# Editing an antibody against translation initiation factor IF-2 subunit gamma

The surface this antibody covers on translation initiation factor IF-2 subunit gamma is a patchwork of strands, loops and a little helix, with exposed arginines around a partly hydrophobic stretch. All structures and effects here come from computational prediction, and real binding may differ.

Target: MHVARSFDINRPGTRPGKMRGGVIGGSIVEGTFSVGDEVEIAPGRRVGEGNKAVWEPIQATISSIQGGGLNLETAHAGGLVGIATKLDPATTTADNLSGQVIARRGELPEIRETIRVDVDLMATMVAGDGEAPEPIHRLRNNEMLMVNVATATSVGVVKNVEKNQATLELRLPICADVGQRVSISRRTGSRWRLIGHATIV

Starting antibody Fv: VH: QVQLVQSGAEVKKPGSSVKVSCKASGGTLYTNGVSWVRQAPGQGLEWMGGIWLLLELDNYAQKFQGRVTITADESTSTAYMELSSLRSEDTAVYYCARLSNAYNIDKNLFGVWGQGTLVTVSS VL: AIRMTQSPSSVSASVGDRVTITCRASQGITKHVAWYQQKPGRAPKLLISTNNFRQSGVPSRFSGGGSGRGFTLTISSLQLEDFATYYCQQNDDLLWTFGQGTKVEIK

Modelled complex:
């Protein structure tokens, strides 16, 4: 499940023991979630300092599920759901988990700090109102690109370009499978502009 | 919950510099961007610049380019804004603000703000 | 940089009134606009992100809308605590800019 929004729905006066921690909203892409499931949220938190820092998945237990205004014991793929957990409200407030993937323990896609992509560049950039389209040149080594994967945004440095493929070293890791489609944008002046799409190989 | 605590008010003479600190507690400044926003008396909000340590991104409003330096220290969770060559029109309240999520670098979501630091520039 | 122009610059209103604040961008916005509330002597507070997403604890009488170059913040039934200054902000480029503000005052 890709986290599109996270919220803290615990308000003053919430009954003790009923709603503790944050709620995670998103769409289930495949499989199911049930109340009581142990889940992981990835890439999770950055732990440590400097070059010793690592990304650790966040562990949680599903305390309740809501979908379509109903309380559910089990939620299936195809629709927006809210999943209550026992996570610290500070972890879930202000979209702190937006761009993360939630899965049952052991079912996470690979956490990737480097991706190889099959690139499909557009011929021209669409400029702002009244501006002429500009041609899009091929990728260059050491170029920084914005990479969007579902709800996640990261920045990738191009490390290798071969024909229609490129290796991107990501500044923020993503949780994604081979075959995942991404969009890529190039910085032009003060703006990121879409230059094409790519598929993780 | 994350809080941003800024250094105290300062009175400065024209031509000098000021350095305002912004310490995060209950969270980090490394994976979330930090911006500085000022507000002159009776005026609106003015974005000065920002830094994103993890993404190695920084940017400054053109008006402040060459006079402002924004830095951050990951180990102390403290950001700094230094404004040089002060003039009387630099009298303002200076706020630090943190973005809510590093994975949303293309969003300007200043969800956490410091209390503000009054800097008065007078002769 | 993308300039954000708010209108009106101020509005005099009574409790219960519907108030609409507009924000126009100097060029088309392909990403997002956010809205902030600021009361005197306090730091700004984020109300609406991503054009229309209400932040936690923000009353349902606040709503955001718009796309392209024109964006709105609407207060459907003004309350006493809503008298404040409101700012829009764009994040479509890396030179983030605020509108000049709209002061909502008691009539």
């Amino acid at each position: 499940m890709h986290v599109a929004r996270s919220f803290d729905i615990n308000r003053p006066g919430t009954r003790p023991g009923k709603m503790r921690g944050g709620v995670i909203g998103g769409s289930i892409v495949e499989g199911t979630f049930s109340v009581g499931d142990e889940v992981e949220i990835a890439p999770g938190r950055r732990v440590g300092e400097g070059n010793k820092a690592v990304w650790e998945p966040i562990q949680a237990t599903i305390s309740s599920i809501q979908g379509g205004g109903l309380n559910l014991e089990t939620a299936h793929a195809g629709g927006l759901v809210g999943i209550a957990t026992k996570l610290d409200p500070a972890t879930t407030t202000a979209d702190n988990l937006s761009g993360q993937v939630i899965a049952r323990r052991g079912e996470l896609p690979e956490i990737r700090e480097t991706i190889r992509v099959d690139v499909d560049l557009m011929a021209t950039m669409v400029a702002g109102d009244g501006e002429a389209p500009e041609p899009i040149h091929r990728l260059r080594n050491n170029e920084m690109l914005m990479v969007n994967v579902a709800t996640a945004t990261s920045v990738g440095v191009v490390k290798n370009v071969e024909k229609n493929q490129a290796t991107l070293e990501l500044r923020l890791p993503i949780c994604a499978d081979v075959g995942q489609r991404v969009s890529i944008s190039r910085r032009t002046g003060s703006r990121w502009r879409l230059i094409g799409h790519a598929t993780i190989v | 919950q994350v809080q941003l605590v800024q250094s105290g008010a300062e009175v400065k003479k024209p031509g000098s510099s000021v350095k305002v600190s912004c310490k995060a507690s209950g969270g980090t400044l490394y994976t979330n961007g930090v911006s500085w926003v000022r507000q002159a008396p009776g005026q609106g909000l003015e974005w000065m610049g920002g830094i994103w340590l993890l993404l190695e991104l920084d940017n400054y409003a053109q008006k402040f380019q060459g006079r402002v330096t924004i830095t951050a220290d990951e180990s102390t969770s403290t950001a700094y804004m230094e404004l040089s060559s002060l003039r009387s029109e630099d009298t303002a309240v200076y706020y630090c603000a943190r973005l809510s999520n590093a994975y949303n670098i293309d969003k300007n979501l200043f969800g956490v703000w410091g209390q503000g630091t009054l800097v008065t520039v007078s002769s | 940089a993308i300039r954000m122009t708010q209108s009106p610059s101020s509005v005099s209103a009574s409790v219960g009134d519907r108030v609409t604040i507009t924000c126009r961008a100097s060029q088309g916005i392909t990403k997002h606009v956010a809205w902030y509330q600021q009361k005197p002597g306090r730091a700004p507070k984020l109300l609406i992100s991503t054009n229309n997403f209400r932040q936690s604890g923000v009353p349902s009488r606040f709503s955001g809308g718009g796309s392209g170059r024109g964006f709105t913040l609407t207060i459907s039934s003004l309350q006493l605590e809503d008298f404040a200054t409101y700012y829009c902000q764009q994040n479509d480029d890396l030179l983030w800019t605020f509108g000049q503000g709209t002061k909502v005052e008691i009539k």

Antibody residues carry H: for the heavy chain or L: for the light chain, while target residues have no prefix. Numbering is sequential along each chain.

At the start, CDR-H1 rests on R46, CDR-H2 on R171 and L172, and CDR-L3 near R191 and W192. CDR-H3 spans A94 to S98 and reaches T153 and L172. Each candidate is made from the running best and compared with it.

## L: D to I at position 93

What happens with a hydrophobic residue here in CDR-L3? Predicted affinity is far lower. L:D93 lies against R191, but with isoleucine the complex has no reliable pose. A branched, nonpolar side chain may suit this charged neighborhood poorly, though there are no new contacts to check. The starting design stays.

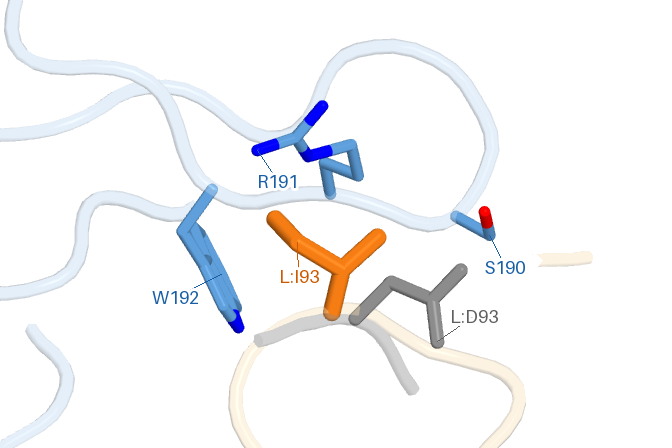
D to I at L:93, laid onto the earlier pose near S190, R191 and W192, with the old side chain gray, the new one orange and target residues blue. Here and below, any dashes link polar atoms that lie close in one sampled model; the description keeps to bonds found in a majority of the models.

## H: L to I at position 54

Does moving a branch point matter in CDR-H2? The edit is expected to enhance affinity. Leucine contacts L172, and isoleucine reaches W55 as well. Nearby, H:L55 gains S154, H:L57 gains W192 and the H:D58 backbone hydrogen-bonds to R187, while H:D106 leaves M146 and L:L95 leaves S190. Isoleucine probably seats the loop better on this hydrophobic patch. This becomes the running best.

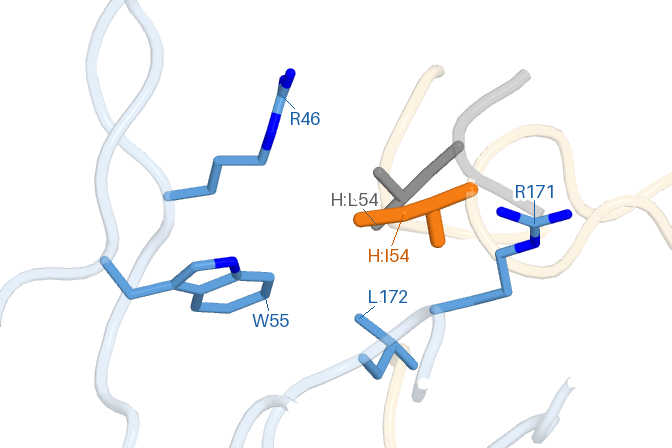
L to I at H:54, with R46, W55, R171 and L172.

## L: F to W at position 53

How does a larger ring fare in CDR-L2? Predicted affinity is about the same. In the running best, L:F53 only grazes N10, whereas tryptophan lies against R5 and F7. Those added contacts bring no evident benefit, and phenylalanine stays.

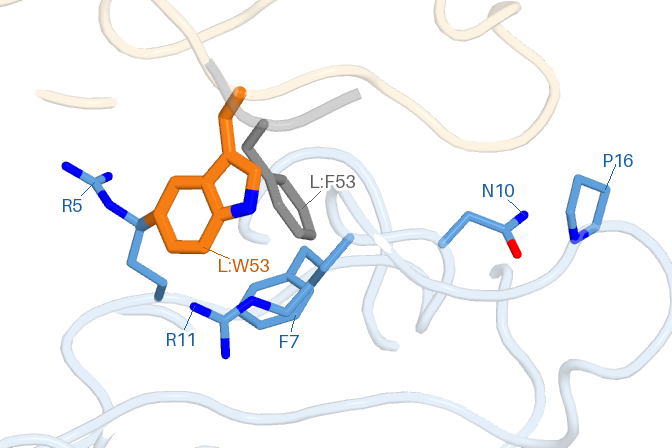
F to W at L:53, with R5, F7, N10, R11 and P16.

## H: A to T at position 102 and L: D to N at position 93

What do two modest edits do together? The candidate is more likely to bind, by the model. In CDR-H3, alanine skims T153 and L172, while threonine settles against L172. L:D93 by now hardly reaches R191 and W192, but asparagine rests on W192 and hydrogen-bonds to its backbone. H:Y103 also gains Q100, and L:F53 gains R11.

Threonine adds a little bulk, and asparagine can donate a hydrogen bond that aspartate cannot. Either could explain the gain, and both are carried forward.

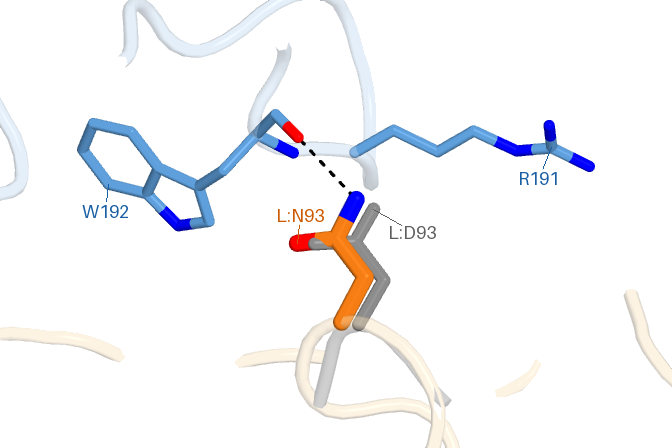
D to N at L:93, with R191 and W192.

## H: D to Y at position 58

Can an aromatic replace this CDR-H2 acid? The predicted effect is neutral. Both residues hydrogen-bond to R187 through their own backbone, which likely explains why the side chain matters little. Aspartate is retained.

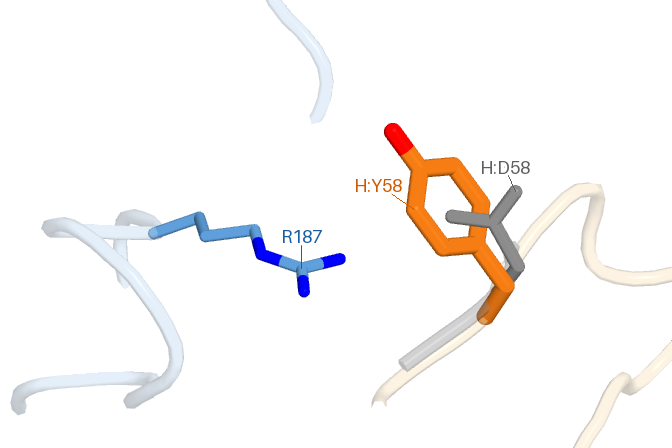
D to Y at H:58, with R187.

## H: L to Q at position 109

What does a polar residue do late in CDR-H3? Predicted affinity is higher. Leucine only brushes D95, glutamine makes no lasting target contact, and H:S100 loses its hydrogen bond to the A94 backbone. The contacts do not explain the improvement, but the edit joins the running best.

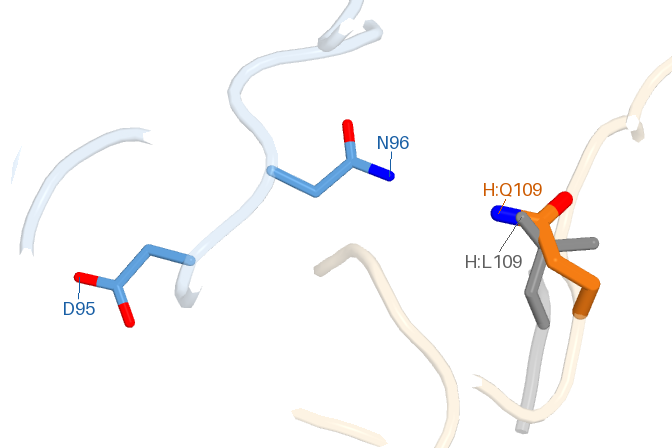
L to Q at H:109, with D95 and N96.

## H: R to N at position 98

What follows from removing the charge at the base of CDR-H3? The candidate is inferior by the score. Neither residue touches the target consistently. Elsewhere, L:N93 loses R191, while H:L57 gains M144 and H:K107 bonds to the A4 backbone. The effect seems indirect, perhaps because arginine supports the loop's shape. It stays.

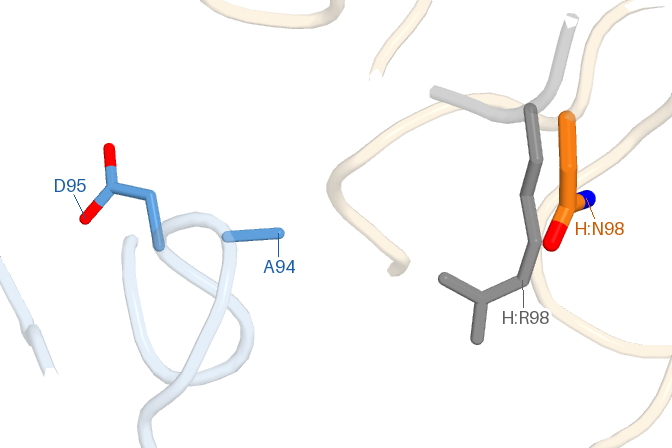
R to N at H:98, with A94 and D95.

## L: F to T at position 53 and L to K at position 95

How do two polar replacements in the light chain fare? Predicted affinity is essentially unchanged. L:F53 has no stable contact at this stage, while threonine meets R5 and F7 and hydrogen-bonds to R5. In CDR-L3, leucine and lysine alike only graze S190. H:N59 loses hydrogen bonds to R187 and the S190 backbone, so gains and losses may cancel. Neither edit is kept.

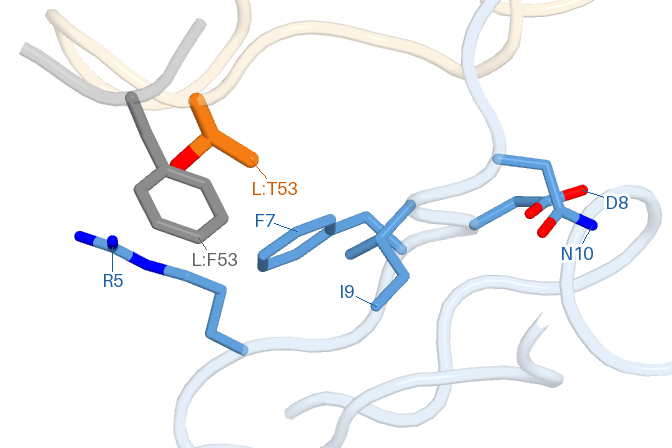
F to T at L:53, with R5, F7, D8, I9 and N10.

## L: D to Y at position 92

What about an aromatic for this CDR-L3 acid? The edit is expected to reduce affinity. Aspartate forms a salt bridge with R191, whereas tyrosine finds no steady partner. L:N93 also loses R191, H:Y103 loses W55, and H:N104 trades contact with S98 for a bond to the T151 backbone. The missing charge pair is the likeliest cause, and aspartate remains.

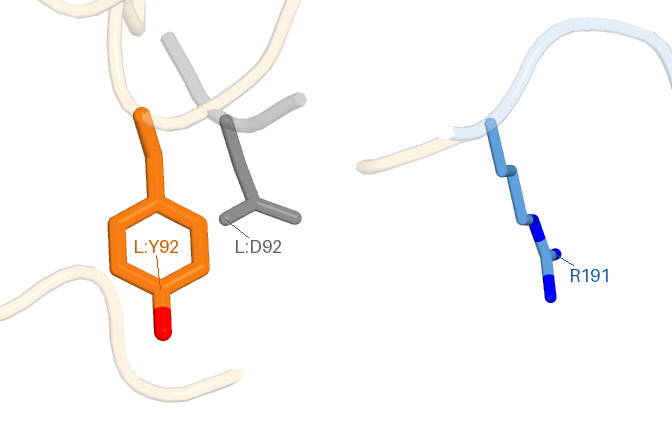
D to Y at L:92, with R191.

## H: Y to R at position 103 and L: N to Q at position 93

How does the interface take these two flexible side chains? The candidate is far less likely to bind, by the model. H:Y103, in CDR-H3, nestles among P43, W55, G99, Q100, A152, L172 and P173. Arginine keeps the hydrogen bonds to the T153 and P173 backbones but packs only against G99 and L172.

Glutamine, one carbon longer than asparagine, loses the hold on R191 and W192. Contacts from H:L55, H:N59 and H:T102 go too. Either edit could be responsible, and both are dropped.

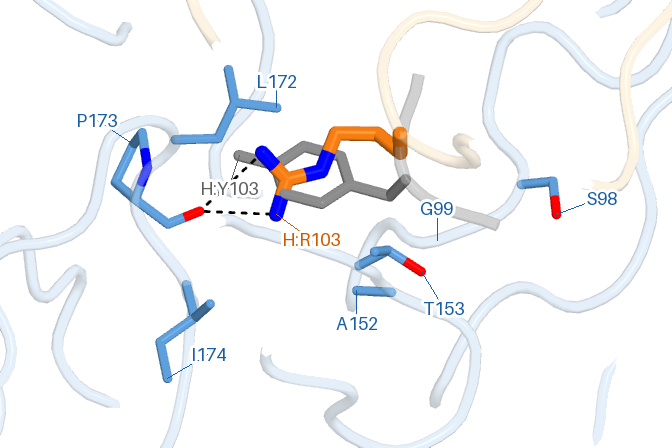
Y to R at H:103, with S98, G99, A152, T153 and L172 to I174.

## H: S to Q at position 100

Does a longer polar side chain matter here in CDR-H3? Predicted affinity hardly moves. Serine skims A94, D95 and N96, glutamine skims the last two, and L:F53 picks up N10. The position appears peripheral, and serine stays.

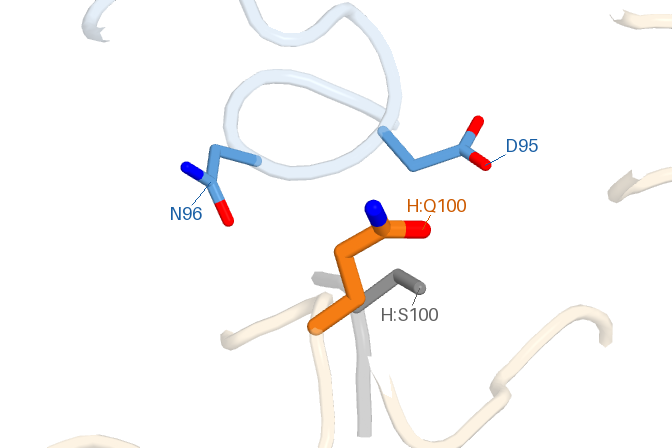
S to Q at H:100, with D95 and N96.

## H: E to L at position 56 and Y to E at position 103

What if CDR-H2 loses an acid and CDR-H3 gains one? The predicted effect is strongly negative. The edits remove the salt bridge from H:E56 to R171 and the ring of H:Y103, and no dependable pose emerges. A charge may be unwelcome in the tyrosine's largely nonpolar pocket, but the two effects cannot be separated. The running best stands.

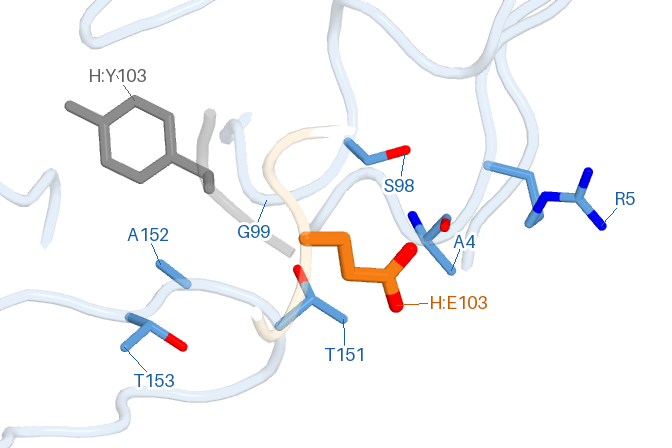
Y to E at H:103, with A4, R5, S98, G99 and T151 to T153.

## H: Y to L at position 103 and L: F to Y at position 53

What comes of removing a ring at one site and adding a hydroxyl at another? The candidate is far inferior by the score. Leucine keeps P43, G99, Q100, L172 and the T153 backbone bond, but loses W55, A152 and P173. L:Y53 contacts R5 and F7 and hydrogen-bonds to R5, where phenylalanine has no steady partner. Among other shifts, H:L55 loses S154 and L:N93 loses R191.

Earlier candidates with edits at L:53 change little, so suspicion falls on leucine, though it is not tested alone. Neither edit is adopted.

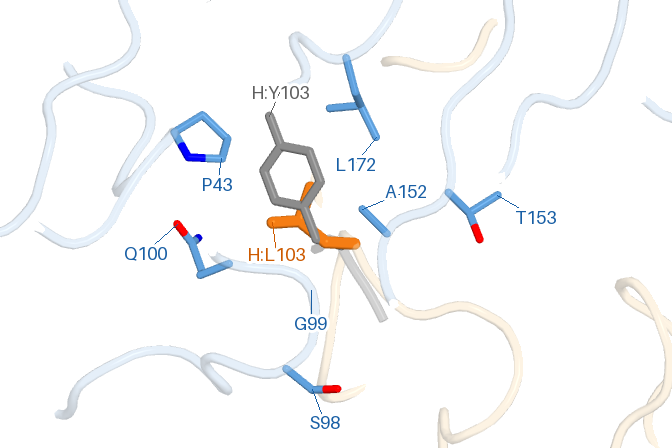
Y to L at H:103, with P43, S98 to Q100, A152, T153 and L172.

## H: Y to I at position 103

How does isoleucine alone fare here? Predicted affinity is lower. It only brushes T153 and L172, giving up the tyrosine's broad packing and hydrogen bonds. CDR-H2 also loses packing against S154, V155 and R171. Hydrophobicity alone seems insufficient without the ring's reach and flat shape, so tyrosine stays.

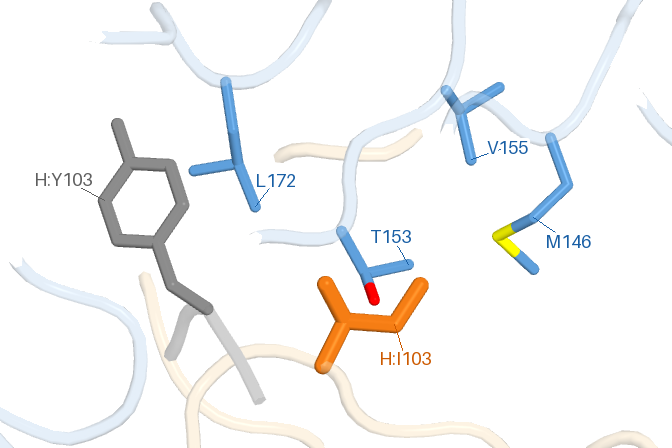
Y to I at H:103, with the old binder laid onto the new pose near M146, T153, V155 and L172.

## H: I to T at position 105

What does a hydroxyl do at this CDR-H3 site? The edit is expected to reduce affinity. Both residues rest on T153, and threonine adds a hydrogen bond to it. H:N104 gains T151, while L:N93 trades R191 for M146. The new bond may not repay the lost nonpolar bulk and the cost of shedding water. Isoleucine is kept.

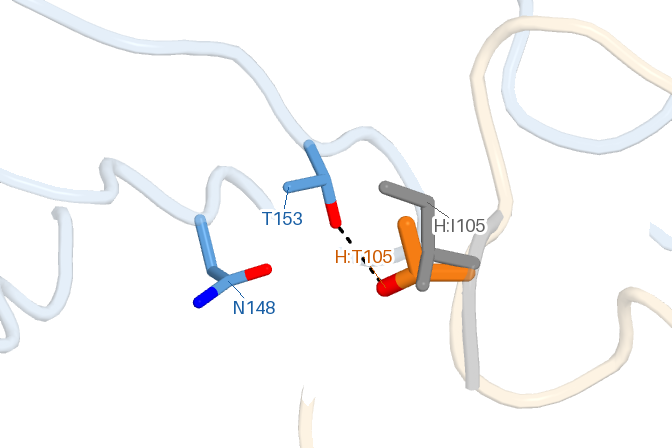
I to T at H:105, with N148 and T153.

## The resulting design

The overall best carries L to I at H:54, A to T at H:102, L to Q at H:109 and D to N at L:93. It is far superior to the start by the score, and its predicted interface is confident.

Final antibody Fv: VH: QVQLVQSGAEVKKPGSSVKVSCKASGGTLYTNGVSWVRQAPGQGLEWMGGIWLILELDNYAQKFQGRVTITADESTSTAYMELSSLRSEDTAVYYCARLSNTYNIDKNQFGVWGQGTLVTVSS VL: AIRMTQSPSSVSASVGDRVTITCRASQGITKHVAWYQQKPGRAPKLLISTNNFRQSGVPSRFSGGGSGRGFTLTISSLQLEDFATYYCQQNDNLLWTFGQGTKVEIK

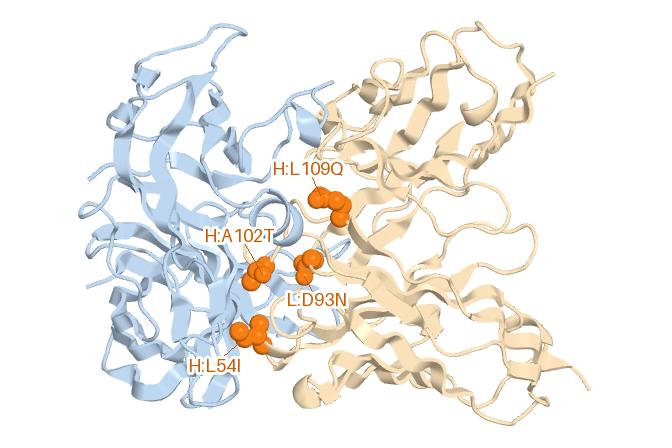
The whole final complex, with the target pale blue, the binder pale orange and side chains that differ from the start as orange spheres.

## What this target wants from a binder

The predictions favor tyrosine at H:103, filling the pocket around P43, W55 and L172 and bonding to the target's backbone. Around it, they favor hydrophobic side chains: isoleucine at H:54 against L172 and at H:105 against T153. H:L55, H:L57 and L:L94 extend the modelled packing across V155, W192 and M146.

Acids meet the surrounding arginines: L:D92 pairs with R191, H:E56 with R171 and H:E74 with R46, though only the first is tested alone. The model also favors asparagine at L:93 together with threonine at H:102, and, for reasons the contacts leave open, H:R98 and H:Q109.

The predictions argue against replacing H:Y103, removing the charge at L:92, placing isoleucine at L:93 or making H:105 polar. The edits tried at L:53, H:58 and H:100 offer no predicted gain, even where they add contacts.